The binder covered a strongly acidic patch of the bacterial protein VacJ. One side of this surface was a loop rich in aspartate and tyrosine. The other was a helical stretch and its adjoining loop, which offered backbone hydrogen-bonding groups, a tryptophan and a valine.

Target sequence: MHEFEKFGFVNRTALAIKPKKPFHDWLQSIEADDYGDYLKDSDVYLLPDYDDIKQMEAWLKKNFDLIFSEQLNQWYVDDSLWPQKRTFKMFNEWFDYWLCTMVSDTQQSQLSK

Starting sequence of the 83-residue minibinder: GLEEALEEMDEVFYEFMYELQKVKTEDELDDLKDEFAAKLKKVLDDFKAASDDKEEIEEARKQYKKLNGKAGTRYKLKLEALQ

Predicted starting complex, target first:
Amino acid sequence: MHEFEKFGFVNRTALAIKPKKPFHDWLQSIEADDYGDYLKDSDVYLLPDYDDIKQMEAWLKKNFDLIFSEQLNQWYVDDSLWPQKRTFKMFNEWFDYWLCTMVSDTQQSQLSK
Amino acid sequence: GLEEALEEMDEVFYEFMYELQKVKTEDELDDLKDEFAAKLKKVLDDFKAASDDKEEIEEARKQYKKLNGKAGTRYKLKLEALQ
């Protein structure tokens, strides 16, 4: 039995995300600081178990603000500091992201929440 | 030092979780959120002012962001329960 045959497929798709310069500029507008390791703070969000990229794109276009607001909250819980009119166009300007149709778990232990 | 700052951040978060159980209204929830945000930010800022070690500052910032994320999740669940 090959070791990879022990992997479990997770019944989710995924979005990997990184902030871009507009997000960094927003941070600087609140507090000027050296955020030099910013690119190391990429996140992954598990999405519904869709069959293809088009379904994932539709989900994201409808639900992008859940992701946007969670990213903002990580830095400032006070939502009066957030950009107030958040659009999908703005989301695409503030983030790079990748849609992944298959998620494999290399570990045998159960995921927890 | 860094270890002390991380422990202070955890204490701020655990107090938030403890007080969250007692919240009965949205106004109380908003006040608690504001208090948490101010306290956690102060711990980070005090450490940044006292440290010249960039790697330690980044580790403190990572914990700060993690605790903000956890608090946001709990805040949302509580807000939904109050509605």

From helix 2 of the binder, Lys41 and Lys48 formed salt bridges with the acidic loop, and Lys33 rested on target Val77. Helix 3 added salt bridges through Lys54, Arg61 and Lys65, while its Tyr64 and Asn68 hydrogen-bonded to the target backbone. Each design below was made by mutating the binder of the best design so far. All structures and binding effects came from computation rather than experiment.

## Design 1: p.Asn68Met

Predicted affinity for the target after p.Asn68Met was greatly reduced. On helix 3, Asn68 had hydrogen-bonded with target Asn73 and the backbone of Gln74 while lying against Val77. The methionine variant could not be placed reliably, possibly because it lacked the hydrogen-bonding amide. The starting design was kept.

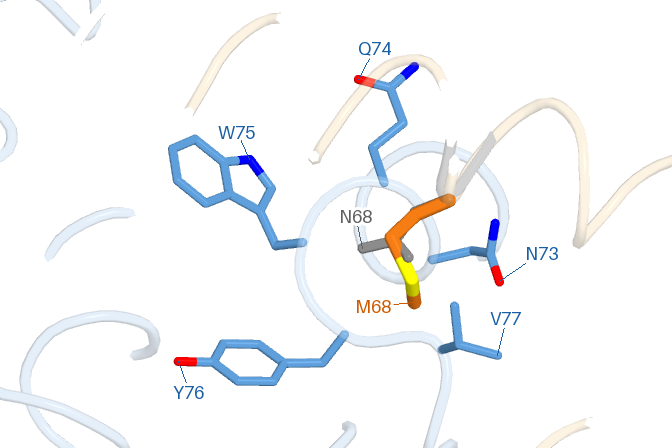
The p.Asn68Met variant laid onto the earlier pose beside target Asn73 to Val77, with the old side chain gray, the new one orange and target residues blue. Throughout, dashed lines are the polar contacts of just the one model drawn; the discussion ignores those that don't recur across predictions.

## Design 2: p.Ile57Met

Against the target, p.Ile57Met made for a much worse predicted binder and was discarded. Ile57, on helix 3, had made no consistent contact with VacJ, yet the longer, more flexible methionine left the binding mode uncertain. The contacts did not explain this loss.

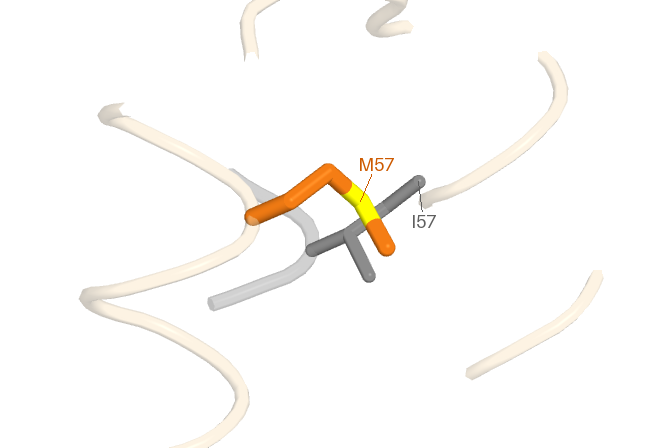
The site of p.Ile57Met, with no target residue near enough to be drawn.

## Design 3: p.Lys76Arg

The p.Lys76Arg change helped predicted binding and was carried forward. Late in helix 3, lysine had only grazed target Leu66, and arginine instead brushed target Glu70 and Asn73. Its guanidinium group may have suited these acidic and polar neighbours, although such light contacts gave little basis for an explanation.

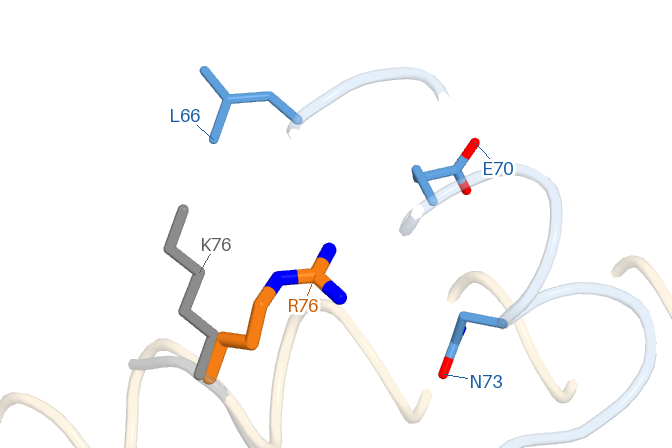
The p.Lys76Arg mutation with target Leu66, Glu70 and Asn73.

## Design 4: p.Lys54Val + p.Gly72Ala

The pair p.Lys54Val + p.Gly72Ala amounted to a large downgrade in computed binding, with no dependable model of the complex. Both sites lay on helix 3. Valine could not replace the salt bridge from Lys54 to target Asp34, and alanine added a methyl group where Gly72 had skimmed target Asn73. Either could have been responsible, and neither was kept.

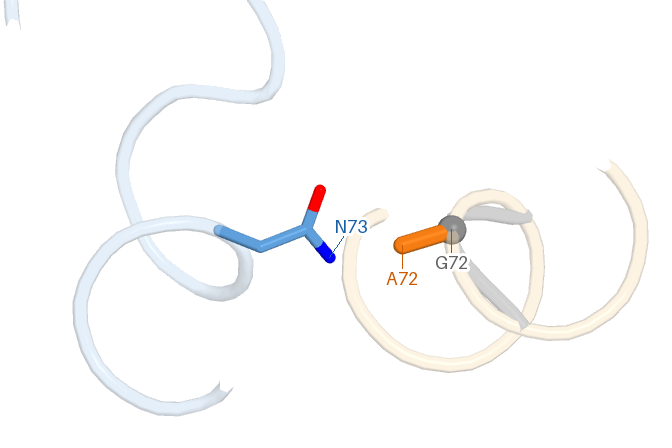
The p.Gly72Ala mutation, overlaid on the earlier pose, near target Asn73.

## Design 5: p.Asn68Val

The p.Asn68Val mutation sharply weakened predicted binding to the target and was dropped. No convincing bound arrangement emerged. Valine, though close to asparagine in size, had no side-chain group to bond with the backbone of target Gln74, which again suggested a need for the amide.

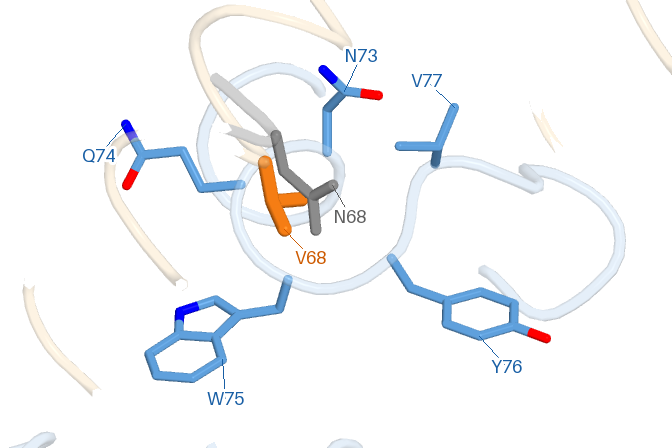
The p.Asn68Val mutation beside target Asn73 to Val77.

## Design 6: p.Lys33Glu

With p.Lys33Glu, the modelled hold on the target was far looser than in the best design so far. Lys33 had lain against target Val77, whereas the glutamate variant had no well-defined position on VacJ. Reversing a charge on helix 2, facing so acidic a surface, plausibly caused repulsion. Lysine stayed.

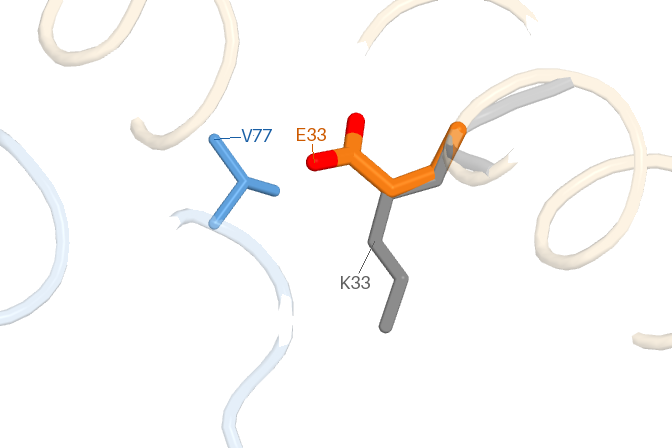
The p.Lys33Glu variant superimposed on the earlier pose, with target Val77.

## Design 7: p.Glu58Arg

Computed affinity after p.Glu58Arg was improved. On helix 3, Glu58 had sat against target Asp37, one acid beside another. Arginine kept that contact and added a salt bridge to target Asp41, although binder Arg61 lost a hydrogen bond to the backbone of target Asp34. The better charge match probably outweighed this loss, and Arg58 joined Arg76 in the best design so far.

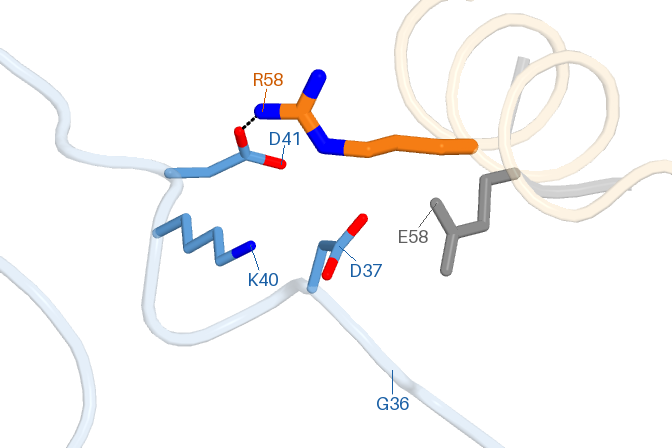
The p.Glu58Arg mutation with target Gly36, Asp37, Lys40 and Asp41.

## Design 8: p.Arg61Ser

Against VacJ, p.Arg61Ser made for a worse predicted binder and was rejected. Arg61 had paired with target Asp33 and lain across Tyr35 and Trp75. Serine reached only Tyr35, touching it and hydrogen-bonding to its backbone. The binder shifted, gaining helix 2 contacts with the acidic loop but losing the bond from its Tyr64 to the backbone of target Trp75. Serine was probably too small to cover this aromatic patch.

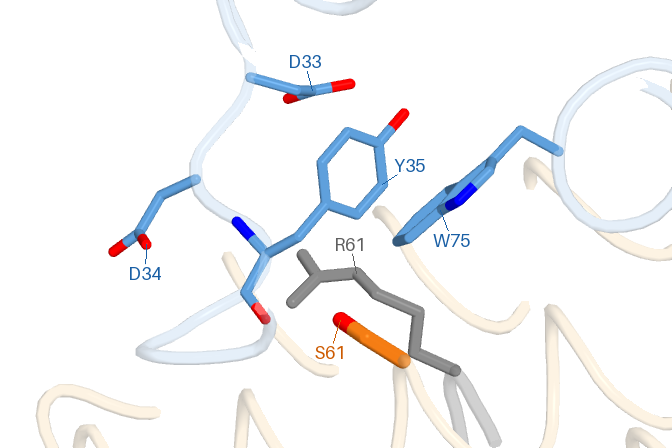
The p.Arg61Ser mutation with target Asp33, Asp34, Tyr35 and Trp75.

## Design 9: p.Arg61Phe + p.Arg76Ser

The p.Arg61Phe + p.Arg76Ser change badly hurt predicted binding. Phenylalanine met target Tyr38 and Trp75 but gave up the salt bridge to Asp33, and serine lost the faint contact with target Asn73. Elsewhere, binder Ile57 reached target Tyr38, and binder Lys54 parted from target Asp34. The bulky ring or the removal of two positive charges may have been costly. Both mutations were dropped.

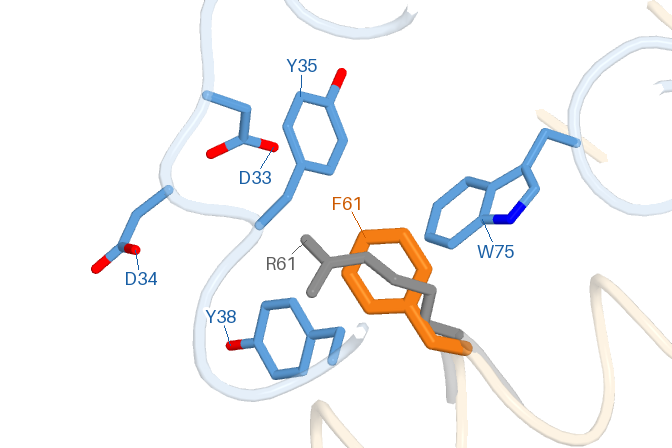
The p.Arg61Phe mutation with target Asp33, Tyr35, Tyr38 and Trp75.

## Design 10: p.Arg61Leu + p.Gly69Leu

The pair p.Arg61Leu + p.Gly69Leu was an upgrade to computed binding, and both were carried forward. Leu61 gave up the salt bridge to target Asp33 and settled against Tyr38 and Trp75. Two turns along helix 3, where glycine had scarcely reached VacJ, Leu69 covered target Glu70, Asn73 and Gln74.

Binder Lys33 also gained a salt bridge to target Asp78, though binder Asp34 came near that same acid and binder Lys54 lost its bridge to target Asp34. Added nonpolar packing probably paid for these costs, but neither leucine could be credited alone.

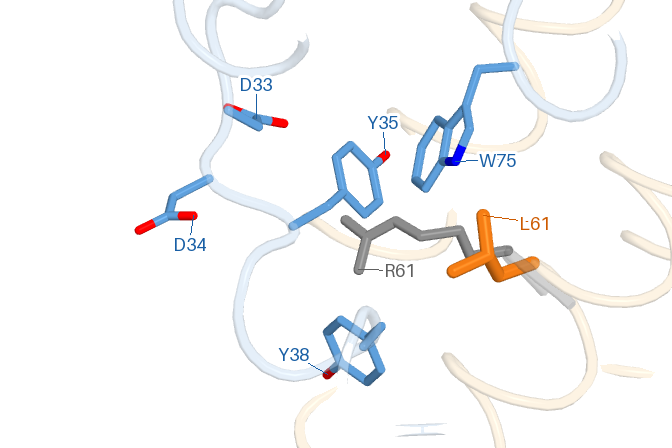
The p.Arg61Leu mutation with target Asp33, Tyr35, Tyr38 and Trp75.

## Design 11: p.Ile57Val + p.Arg76Lys

Together, p.Ile57Val + p.Arg76Lys left predicted binding essentially unchanged and were not adopted. Valine preserved the contact with target Tyr38. Lysine lost the hydrogen bonds that Arg76 had by now formed with target Asn73 and the backbone of Val77, and binder Tyr75 also left Val77. The contacts did not explain why this cost so little, given the gain in design 3.

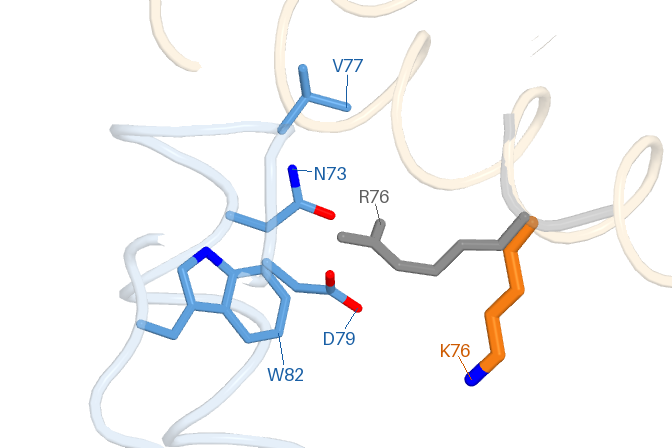
The p.Arg76Lys mutation with target Asn73, Val77, Asp79 and Trp82.

## Design 12: p.Asn68Ile

The p.Asn68Ile mutation left the predicted grip on VacJ much looser, with no trustworthy placement of the binder. In the best design so far, Asn68 bonded to the backbone of both target Gln74 and Trp75. Like methionine and valine, isoleucine lacked the necessary polar group, a likely common cause of their losses. Asparagine was retained.

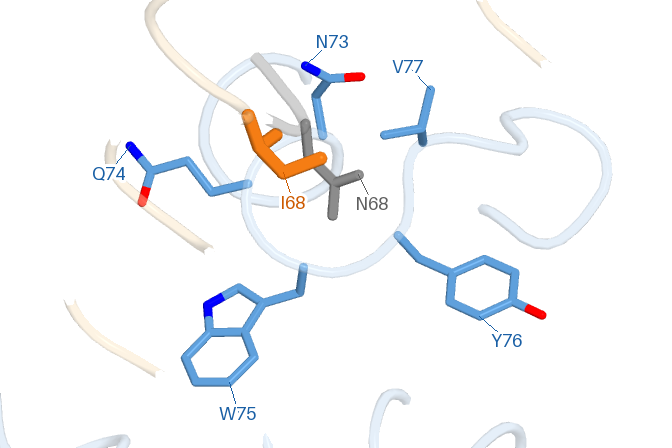
The p.Asn68Ile mutation beside target Asn73 to Val77.

## Design 13: p.Lys41Glu + p.Arg58Met

Modelled affinity after p.Lys41Glu + p.Arg58Met fell steeply, and the pair was discarded. Glu41 turned a salt bridge with target Glu31 into a meeting of like charges. Met58 still touched target Tyr38 but could not pair with Asp41, and contacts around target Tyr35 were rearranged. Both mutations made the binder more negative, and either or both may have caused the decline.

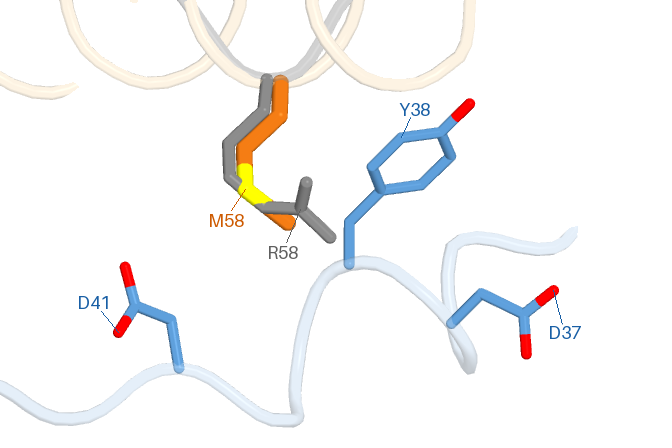
The p.Arg58Met mutation with target Asp37, Tyr38 and Asp41.

## Design 14: p.Leu61Ile

Against the target, p.Leu61Ile made for a binder of about the same predicted strength. Isoleucine kept target Tyr38 and Trp75 and added Tyr35, which in turn lost its contacts with binder Leu44 and Asp45. The site appeared to accept either aliphatic shape, and leucine remained.

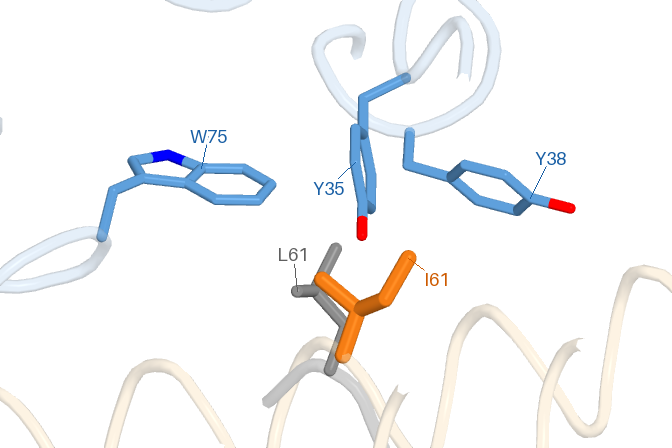
The p.Leu61Ile mutation with target Tyr35, Tyr38 and Trp75.

## Design 15: p.Leu44Ala + p.Tyr64Arg

The p.Leu44Ala + p.Tyr64Arg change hurt computed binding and was not kept. On helix 2, alanine hardly reached target Tyr35, against which leucine had rested. Arg64 preserved the packing and backbone bond at target Trp75 and added a salt bridge to Glu31, while binder Lys33 slipped off target Val77. The new charge pair apparently could not offset the lost nonpolar contact.

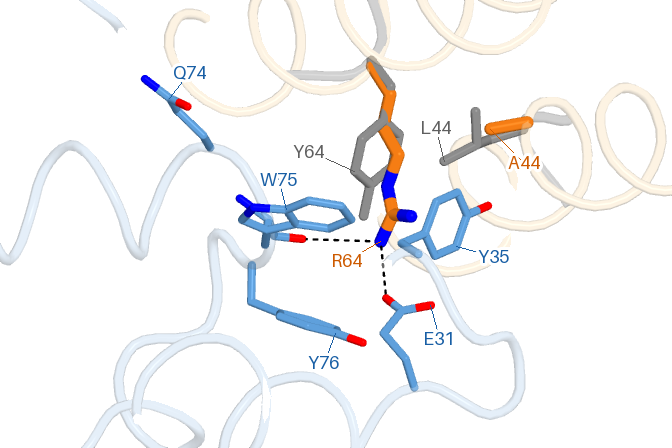
The p.Leu44Ala + p.Tyr64Arg mutations with target Glu31, Tyr35 and Gln74 to Tyr76.

## Design 16: p.Leu44Val + p.Lys54Asn

Together, p.Leu44Val + p.Lys54Asn greatly weakened predicted binding and were rejected. Valine fell short of target Tyr35, although binder Leu61 gained contact with that ring. Lys54, by now paired with target Asp37 and lying on Tyr38, gave way to an asparagine that only hydrogen-bonded to Tyr38. Binder Tyr75 also lost target Val77. The effects of lost packing and lost charge could not be separated.

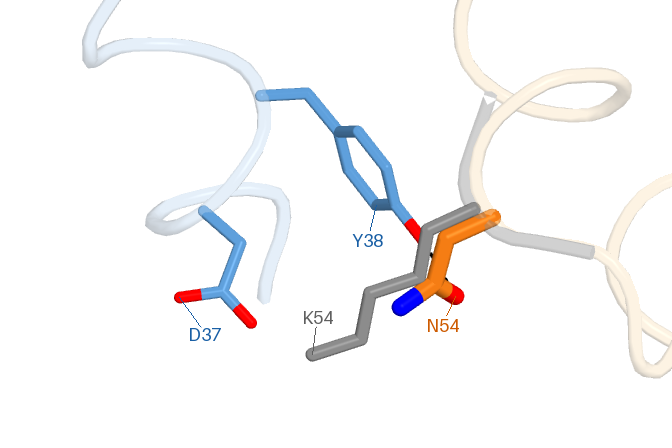
The p.Lys54Asn mutation with target Asp37 and Tyr38.

## Design 17: p.Arg58Thr + p.Leu69Tyr

With p.Arg58Thr + p.Leu69Tyr, the modelled hold was looser than in the best design so far, which was retained. Threonine lost the salt bridge to target Asp41 and only skimmed Tyr38. Tyrosine touched target Glu70 but not Asn73 or Gln74. Design 7 made the lost arginine a reasonable suspect, without clearing the tyrosine.

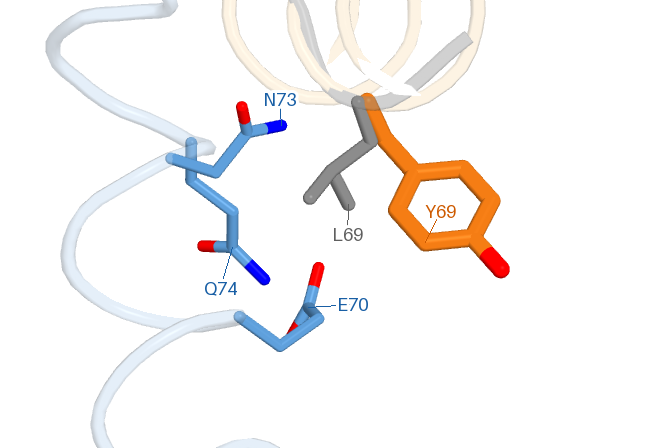
The p.Leu69Tyr mutation with target Glu70, Asn73 and Gln74.

## Design 18: p.Leu69Phe

Predicted affinity after p.Leu69Phe was about unchanged, so leucine stayed. Like tyrosine, phenylalanine kept target Glu70 while losing Asn73 and Gln74. This tolerance of a ring pointed further toward p.Arg58Thr as the liability in design 17, although the tyrosine hydroxyl could also have mattered.

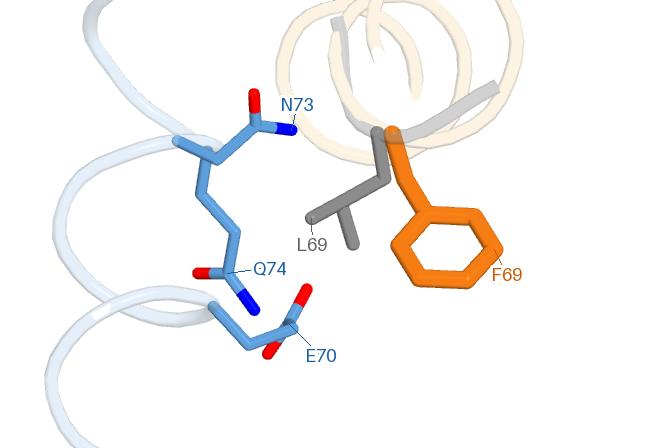
The p.Leu69Phe mutation with target Glu70, Asn73 and Gln74.

## Design 19: p.Lys65Ile

Against VacJ, p.Lys65Ile made for a far worse predicted binder and was dropped. From helix 3, Lys65 had stretched along target Gln74 and Trp75, whereas the variant yielded no reliable complex. The shorter, branched isoleucine may have fitted poorly, or the positive charge may have mattered even without a salt bridge.

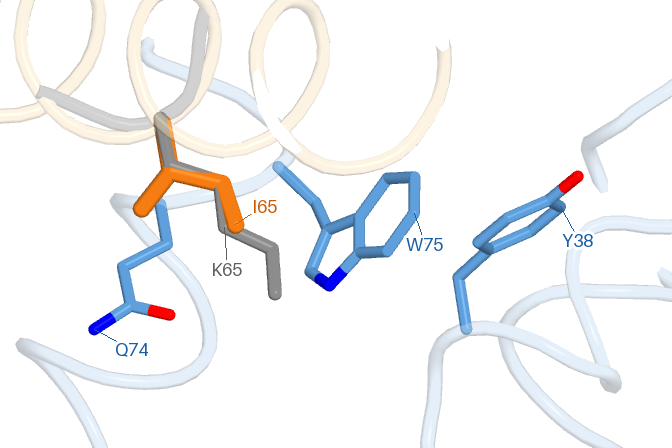
The p.Lys65Ile variant laid onto the earlier pose, with target Tyr38, Gln74 and Trp75.

## The resulting binder

The best design overall was design 10, carrying p.Glu58Arg + p.Arg61Leu + p.Gly69Leu + p.Lys76Arg. Its predicted binding was far better than that of the start, and its interface was modelled with confidence.

Final sequence: GLEEALEEMDEVFYEFMYELQKVKTEDELDDLKDEFAAKLKKVLDDFKAASDDKEEIREALKQYKKLNLKAGTRYRLKLEALQ

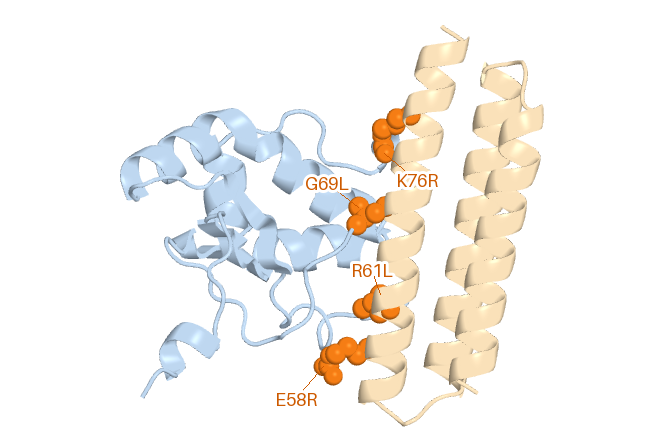
The whole final complex, with the target pale blue, the binder pale orange and side chains that differ from the start as orange spheres.

The predictions favored a binder that met the target's acids with long, positive side chains: Lys33 with target Asp78, Lys41 with target Glu31, Lys54 with target Asp37, and Arg58 with target Asp41. Single mutations supported positions 33 and 58, whereas the evidence for 41 and 54 came from pairs. Binder Arg76 helped early but later seemed replaceable by lysine.

At the centre, they favored Asn68 on the binder, its amide facing the backbone of target Gln74 and Trp75, with binder Lys65 and Tyr64 alongside. Nonpolar packing completed the interface. Leucine or isoleucine at binder position 61 suited target Tyr38 and Trp75, and leucine or phenylalanine at 69 suited the surface at target Glu70. Less certainly, position 44 needed the reach of leucine to meet target Tyr35.

The changes to avoid, by these predictions, were nonpolar replacements for binder Asn68, isoleucine at 65, methionine at 57, a side chain as small as serine at 61, and removal or reversal of the positive charges at 33, 41, 54 and 58.